How can a binder grip a surface where greasy aromatic rings lie among hydroxyl groups, charges and exposed backbone? It has to cover the nonpolar parts without leaving the polar ones buried and unpaired. That is the problem at this site on the ribosomal silencing factor RsfS from a Spirochaetota bacterium.

Target sequence: MKGCKKVLDDTKAIDIVFLDLRDVNSYLDYFLICTGNSILHCKALAREVHKYFLEKGIKERSRTTTNSPWIVLDYNDIIIHIFTKETREFYQLERLWADAKQIELD

Starting nanobody (VHH): EVQLVESGGGLVQAGGSLRLSCAASGSISNILAMGWYRQAPGKQRVVVASILSDGRTPYSNSVKGRFTISRDNAKNTVYLQMNSLKPEDTAVYYCWLLKLTGRDYWGQGTQVTVSS

In silico complex, binder last:
């Protein structure tokens, strides 16, 4: 999971938050939430995450459409949410999981 | 698979009201959000209102105070009560559902036309 955060950092993702949901949700393991500065930047973030997992032999199970202000990528153990700033503020997704353990990333 | 069926659109005078309904059927467990988007002619589809799994109901600034989203969990139906309608609200309104896995689904759309 640290490698995925590094890819997002290198691609200039903003406000990366990593949540451990295993103790608060029986269906999900991890969320990674980040922000792109435009729809095109969000698409680039999704592309680099996809490339990262492909190189590790991990297949994407599903995703929302590209060119969206909210892209969600499902890699089984981790769900990755990529928002524009305005859309992140609109949904405030991390509030759904206020009891989740936030994982500190270097 | 999820199917979304909208109803309730139509022609209404400025200042009037409409109520849109969206019935969801199929594999409807593990819903993260449902909501309404709209697309005016020649413009991008934009969010109007959403209802999240924790009960929060964010609204776009253009509709705050005029529109109310609600959900009937027993019927798996989401409603959009639209009051004080303006010509600027004229658009095709789409129901939208997002599952926890990131898979999203869209309805066929229902036309809302607000005459001045």
């Amino acid at each position: 999971m640290k490698g995925c955060k590094k890819v997002l950092d290198d691609t200039k993702a903003i406000d990366i938050v990593f949540l451990d949901l295993r103790d608060v949700n029986s269906y999900l393991d991890y969320f990674l939430i980040c922000t792109g500065n435009s729809i095109l930047h969000c698409k680039a973030l999704a592309r680099e995450v996809h490339k990262y997992f492909l190189e590790k032999g991990i297949k994407e199970r599903s995703r929302t459409t590209t060119n969206s202000p909210w892209i969600v990528l499902d890699y089984n153990d981790i769900i990755i949410h990529i928002f524009t700033k305005e859309t992140r503020e609109f949904y405030q997704l991390e509030r759904l999981w206020a009891d989740a353990k936030q994982i500190e990333l270097d | 698979e999820v199917q979304l069926v909208e109803s309730g659109g139509g022609l209404v005078q400025a200042g009037g009201s409409l109520r849109l309904s969206c019935a969801a059927s199929g594999s409807i467990s593990n819903i993260l959000a449902m909501g309404w988007y709209r697309q005016a002619p020649g413009k991008q589809r934009v969010v109007v209102a959403s209802i999240l799994s924790d009960g929060r109901t964010p609204y776009s600034n253009s509709v705050k105070g005029r529109f109310t989203i609600s959900r009937d969990n027993a019927k798996n139906t989401v409603y959009l009560q639209m009051n004080s309608l303006k010509p600027e609200d004229t658009a095709v309104y789409y129901c939208w559902l997002l599952k926890l896995t990131g898979r999203d689904y869209w309805g066929q759309g229902t036309q809302v036309t607000v005459s001045s």

Numbering runs sequentially along each chain and follows no antibody scheme. All structures and binding outcomes here are computed, and none has been measured. Every swap is made in the binder, on the running best, which is initially the starting design.

## Trial 1: G102W

Binder Gly102, in CDR3, only grazes target Arg63, Thr64 and Val72. Is the G102W variant predicted to bind more tightly than the running best?

Result: Yes, far more tightly, and G102W is carried forward. The indole lies against target Phe31, Val72, Asp74, Ile79 and His81, probably burying a strand surface that glycine leaves uncovered. The pose shifts, bringing binder Tyr37 to target Pro69 and binder Gln44 to target Ile39.

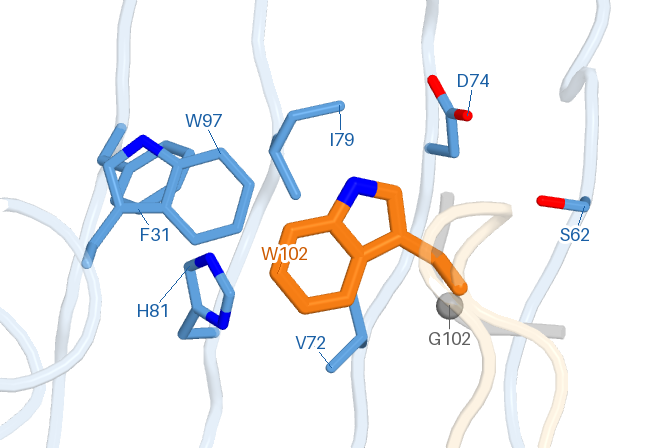
G102W beside target Phe31, Val72, Asp74, Ile79 and His81, with the old residue gray, the new one orange and the target's residues blue. Throughout, dashed lines are the polar contacts of just the one model drawn; the text follows the consensus of the predictions, so the two can differ.

## Trial 2: D54Q

Binder Asp54, in CDR2, just brushes target Leu96. Is D54Q expected to strengthen binding?

Result: No, predicted binding gets much weaker. Glutamine rests against target Leu96, but binder Gln44 loses its hydrogen bond to the target's Ile39 backbone. Aspartate's negative charge may matter more than the added contact.

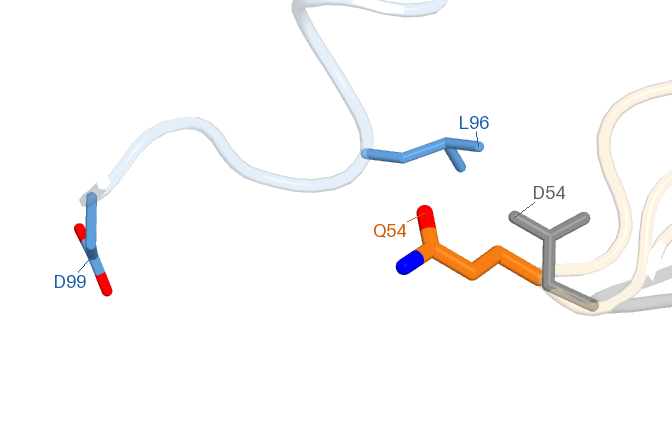
D54Q with target Leu96 and Asp99.

## Trial 3: P58E

Binder Pro58, in CDR2, sits against target Phe90. Should P58E be considered a predicted downgrade from the running best?

Result: Yes, a large downgrade. The variant cannot be placed reliably on the target, so its contacts are unknown. A charged carboxylate is plausibly a poor replacement for a nonpolar ring beside phenylalanine.

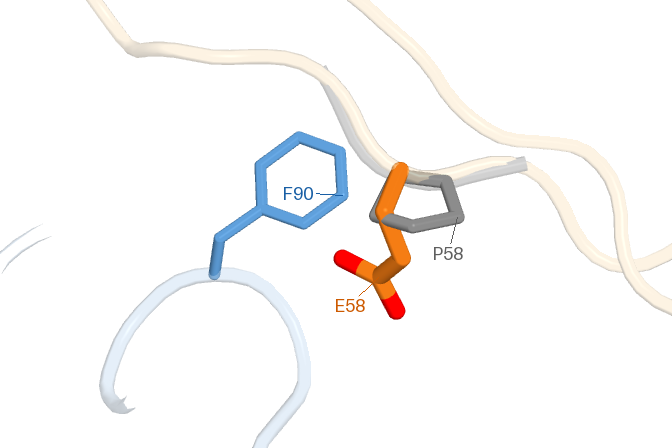
P58E with target Phe90, the variant laid onto the earlier design's pose.

## Trial 4: T101N

Binder Thr101, in CDR3, hydrogen-bonds through its backbone to target Ser62. Is T101N predicted to improve on the running best?

Result: Yes, an improvement, and T101N is carried forward alongside G102W. The backbone bond remains, while binder Asp104 and Trp106 gain contact with target Thr65. The benefit seems indirect, perhaps because removing a beta-branched side chain lets the loop settle differently.

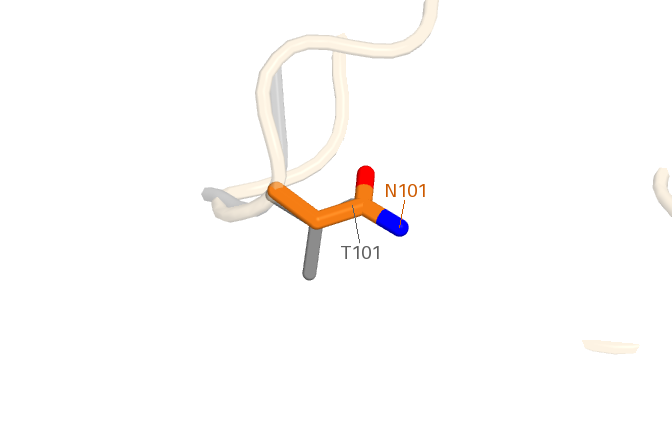
T101N, with no target residue close enough to draw.

## Trial 5: N30G

Binder Asn30, in CDR1, touches target Tyr27 in the starting design but has no steady partner in the running best. Is the N30G variant modelled to bind more tightly?

Result: No; predicted binding is far weaker. Glycine has no steady partner either, and binder Val47 and Ser50 lose, respectively, a contact and a hydrogen bond with target Tyr91. Local contacts do not explain this, though glycine may loosen the loop.

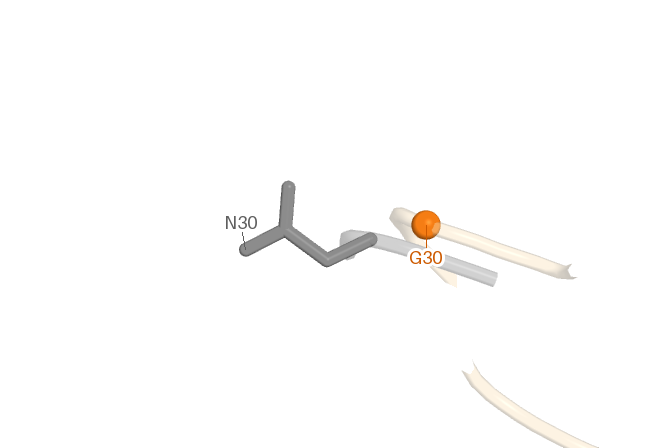
N30G, with no target residue near enough to show.

## Trial 6: R103N

Binder Arg103, in CDR3, skims target Ser62, Arg63 and Thr64. Does R103N strengthen the computed binding?

Result: No, it gets much weaker. Asparagine finds no lasting contact, the pose shifts, and binder Gln44 loses its contact with target Ser38 and its bond to target Ile39. Arginine may help position the loop, since its faint contacts hardly account for the loss.

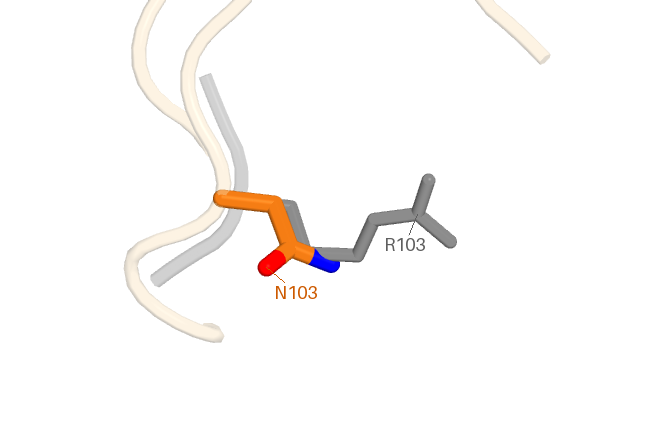
R103N, with the old binder laid onto the new pose and no target residue close enough to draw.

## Trial 7: D104P

Binder Asp104, in CDR3, lies against target Thr64 and Thr65, hydrogen-bonding to the latter's side chain and backbone. Is D104P a predicted downgrade from the running best?

Result: Yes, a large downgrade. Proline meets target Val72 in a shifted pose, and binder Tyr37 loses its hydrogen bond to target Tyr91. Proline's ring cannot replace the carboxylate's hydrogen bonds, which probably secure the target's loop.

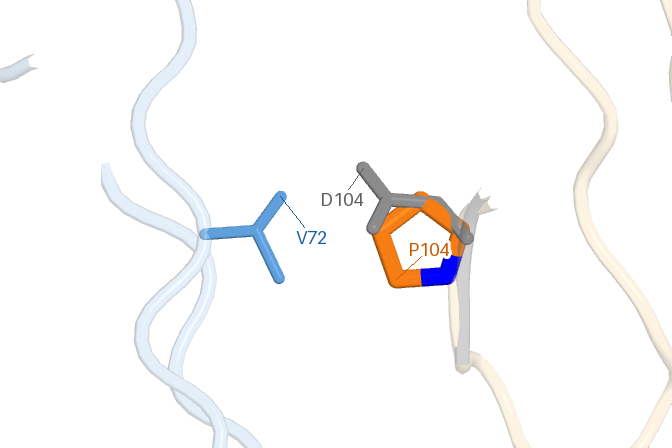
D104P with target Val72, the old binder laid onto the new pose.

## Trial 8: W102R

Binder Trp102 covers target Phe31, Val72, Asp74, Ile79 and His81, and shares a backbone-to-backbone hydrogen bond with target Thr64. Is W102R predicted to be an improvement?

Result: No, a long step backward, and no dependable pose emerges. Arginine could in principle pair with target Asp74, but its flexible, charged side chain probably suits this largely nonpolar patch poorly.

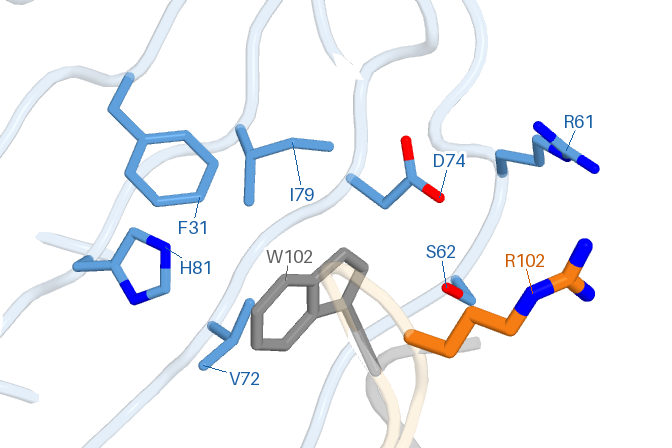
W102R with target Phe31, Val72, Asp74, Ile79 and His81.

## Trial 9: R56N

Binder Arg56, in CDR2, hydrogen-bonds to the backbone of target Tyr91 and sits near another positive charge, target Arg95. Is the R56N variant expected to bind more tightly than the running best?

Result: No, predicted binding is essentially unchanged, and Arg56 stays. Asparagine only grazes target Leu96. Losing the hydrogen bond and relieving the charge repulsion may roughly cancel.

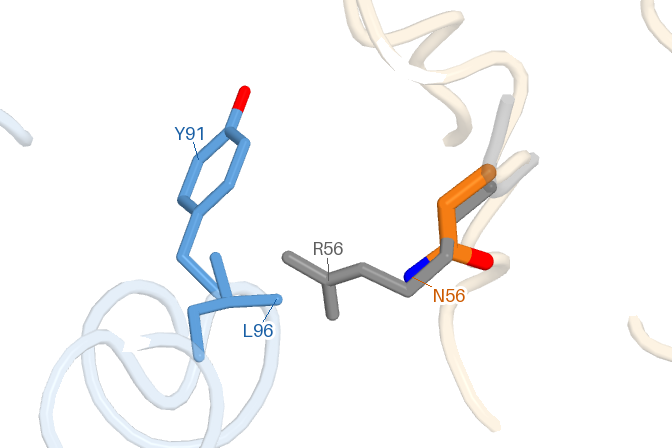
R56N with target Tyr91 and Leu96.

## Trial 10: S50T

Binder Ser50, in CDR2, nestles against target Phe90 and Tyr91 and hydrogen-bonds to the tyrosine. Is S50T predicted to strengthen binding?

Result: No, modelled binding gets much weaker. Threonine still touches both rings, but the hydrogen bond disappears and the pose shifts. Its extra methyl group probably crowds a snug space and misaligns the hydroxyl.

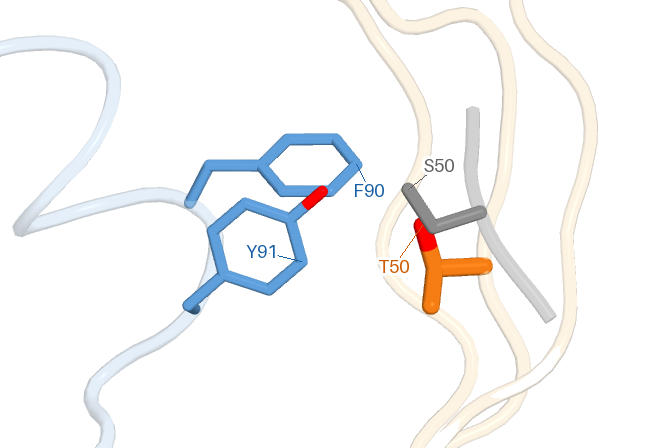
S50T with target Phe90 and Tyr91.

## Trial 11: D54L

Binder Asp54 makes only glancing contact with target Leu96. Should D54L be considered a predicted downgrade?

Result: Yes, a large downgrade. Leucine reaches target Asp99, Gln102 and Ile103, while binder Asn101 loses its bond to target Ser62 and binder Arg56 its bond to target Tyr91. As with glutamine, extra contact apparently fails to repay the lost charge and hydrogen bonding.

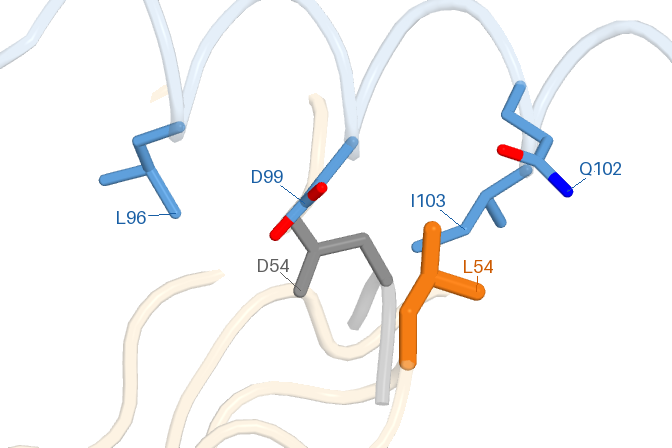
D54L with target Leu96, Asp99, Gln102 and Ile103.

## Trial 12: D104Y

Binder Asp104 touches target Thr64 and holds target Thr65 by hydrogen bonds. Is D104Y predicted to improve on the running best?

Result: No, a major step backward. The binder takes a different pose, with the new tyrosine against target Tyr91. Together with the proline result, this suggests that the target's threonine loop favors a compact hydrogen-bond acceptor.

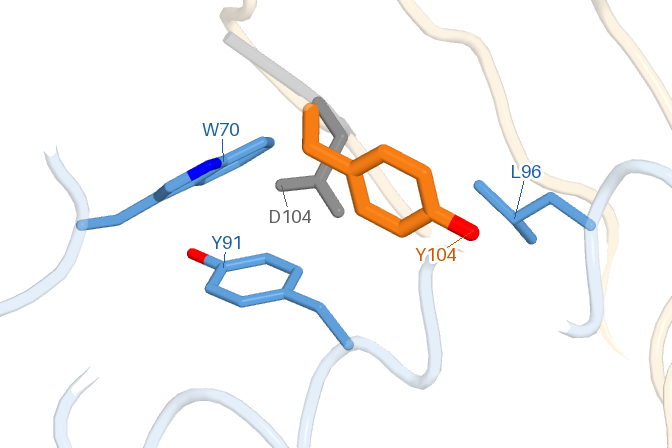
D104Y with target Trp70, Tyr91 and Leu96, the old binder laid onto the new pose.

## Trial 13: D54T

Binder Asp54 lies at the fringe of the interface, scarcely reaching target Leu96. Is the D54T variant computed to bind more tightly?

Result: No; predicted binding is weaker. Threonine makes no stable target contact. Glutamine, leucine and threonine all remove a negative charge, which might offset the repulsion between binder Arg56 and target Arg95, although the contacts do not establish this.

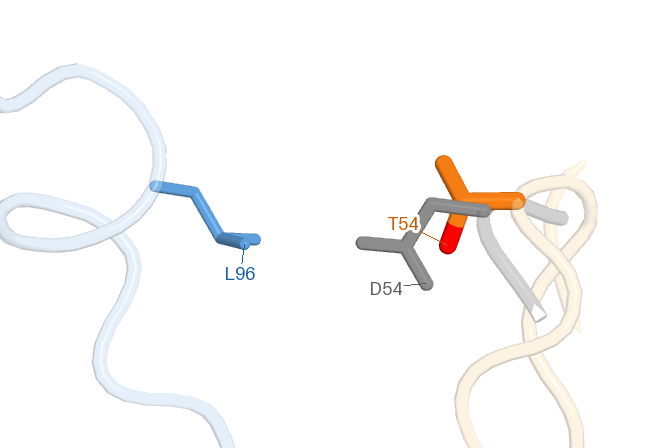
D54T with target Leu96.

## Trial 14: W102T

Binder Trp102 spans the target's strand patch, including Phe31, Val72 and Ile79. Is W102T expected to strengthen binding?

Result: No, predicted binding gets far weaker. The pose is different, and threonine merely brushes target Thr64 and Val72. Like glycine, it seems too small to cover the patch.

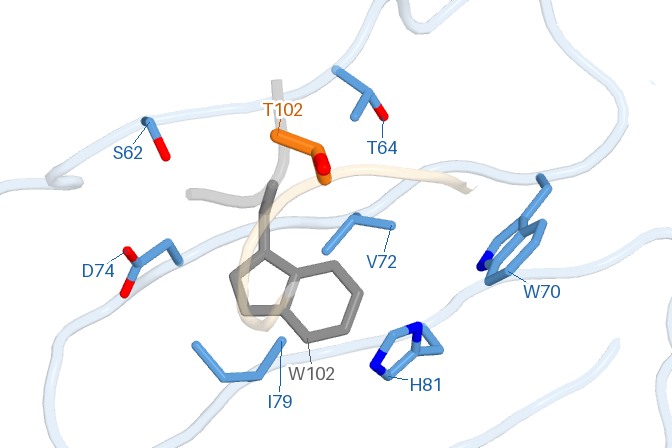
W102T with target Thr64, Trp70, Val72, Asp74, Ile79 and His81.

## Trial 15: Y59W

Binder Tyr59, in CDR2, lightly touches target Phe90. Does Y59W count as a predicted downgrade from the running best?

Result: Yes, a downgrade. Tryptophan leans on target Arg95 and Leu96, but in a different pose. The larger ring may gain these contacts at the expense of a better overall fit.

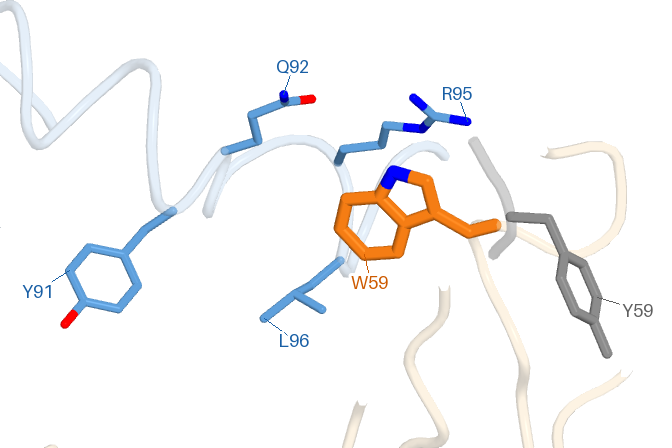
Y59W with target Tyr91, Gln92, Arg95 and Leu96, the old binder laid onto the new pose.

## Trial 16: W96G

Binder Trp96, in CDR3, presses against target Trp70 and Tyr91. Is W96G predicted to be an improvement?

Result: No, a large step backward. Glycine keeps neither contact, and binder Ser50 loses its hydrogen bond to target Tyr91. Removing the indole probably leaves a cavity in this aromatic cluster.

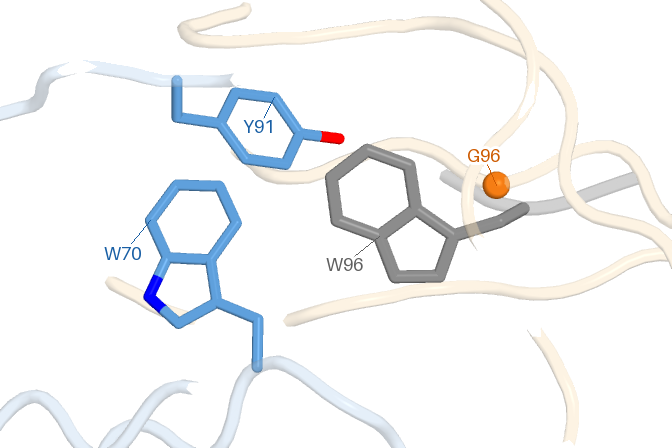
W96G with target Trp70 and Tyr91.

## Trial 17: W102F

Binder Trp102 contacts the target's nonpolar Phe31, Val72 and Ile79 as well as its polar Asp74 and His81. Is the W102F variant predicted to bind more tightly than the running best?

Result: No; computed binding is far weaker. Phenylalanine keeps most of these partners and adds target Trp70, Leu93 and Trp97, but loses Asp74. The pose shifts, and binder Tyr37 and Gln44 lose contacts. Aromatic character alone appears insufficient: the indole's size and shape may set how the whole binder sits.

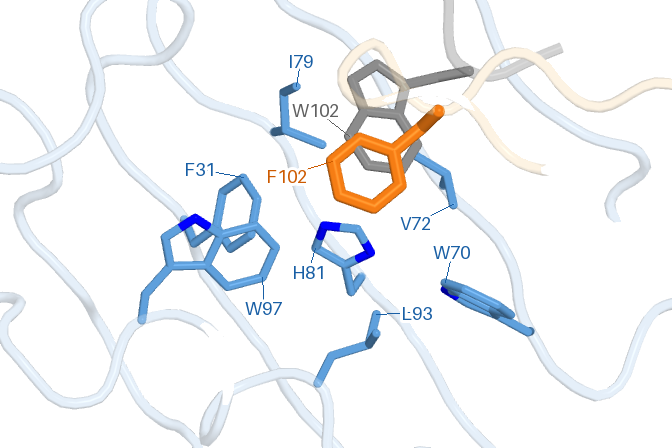
W102F with target Phe31, Trp70, Val72, Ile79, His81, Leu93 and Trp97.

## What this target wants

The best design overall is G102W+T101N, which has a confidently modelled interface and is predicted to bind far better than the start.

Final sequence: EVQLVESGGGLVQAGGSLRLSCAASGSISNILAMGWYRQAPGKQRVVVASILSDGRTPYSNSVKGRFTISRDNAKNTVYLQMNSLKPEDTAVYYCWLLKLNWRDYWGQGTQVTVSS

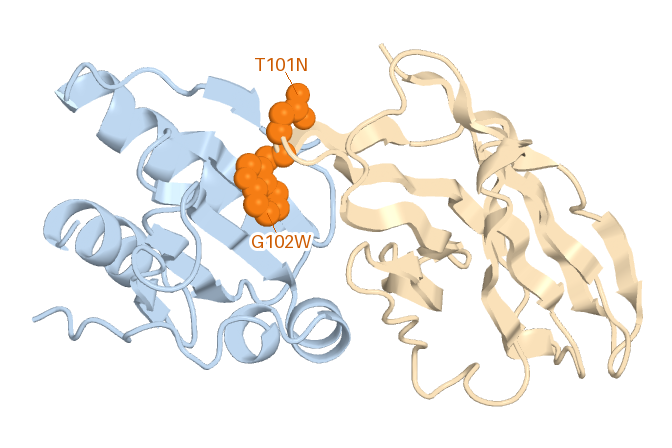
The whole final complex, with the target pale blue, the binder pale orange and the G102W+T101N side chains as orange spheres.

The predictions favor tryptophan at binder position 102, covering the target's strand patch around Phe31, Val72 and Ile79. Glycine, threonine, arginine and even phenylalanine fare much worse. Nearby, they favor polar pairing: binder Asp104 bonds to target Thr65, and the backbone of position 101, where asparagine outperforms threonine, bonds to target Ser62.

The target's Trp70, Phe90 and Tyr91 form the other anchor. Here the predictions favor the binder's bulky Trp96, nonpolar Pro58 and small, hydrogen-bonding Ser50. Binder Tyr37, Val47, Leu52 and Leu98 also touch these rings, and binder Gln44 reaches target Ser38 and Ile39, but these positions are untested.

The predictions argue against putting a carboxylate at binder position 58, enlarging positions 50 or 59, or removing the negative charge at 54. Sparse contact does not make a residue free to change: the swaps at binder Asn30, Asp54, Tyr59 and Arg103 all lower predicted binding, and only R56N is neutral. Added contacts are best judged by what the rest of the interface gives up to make them.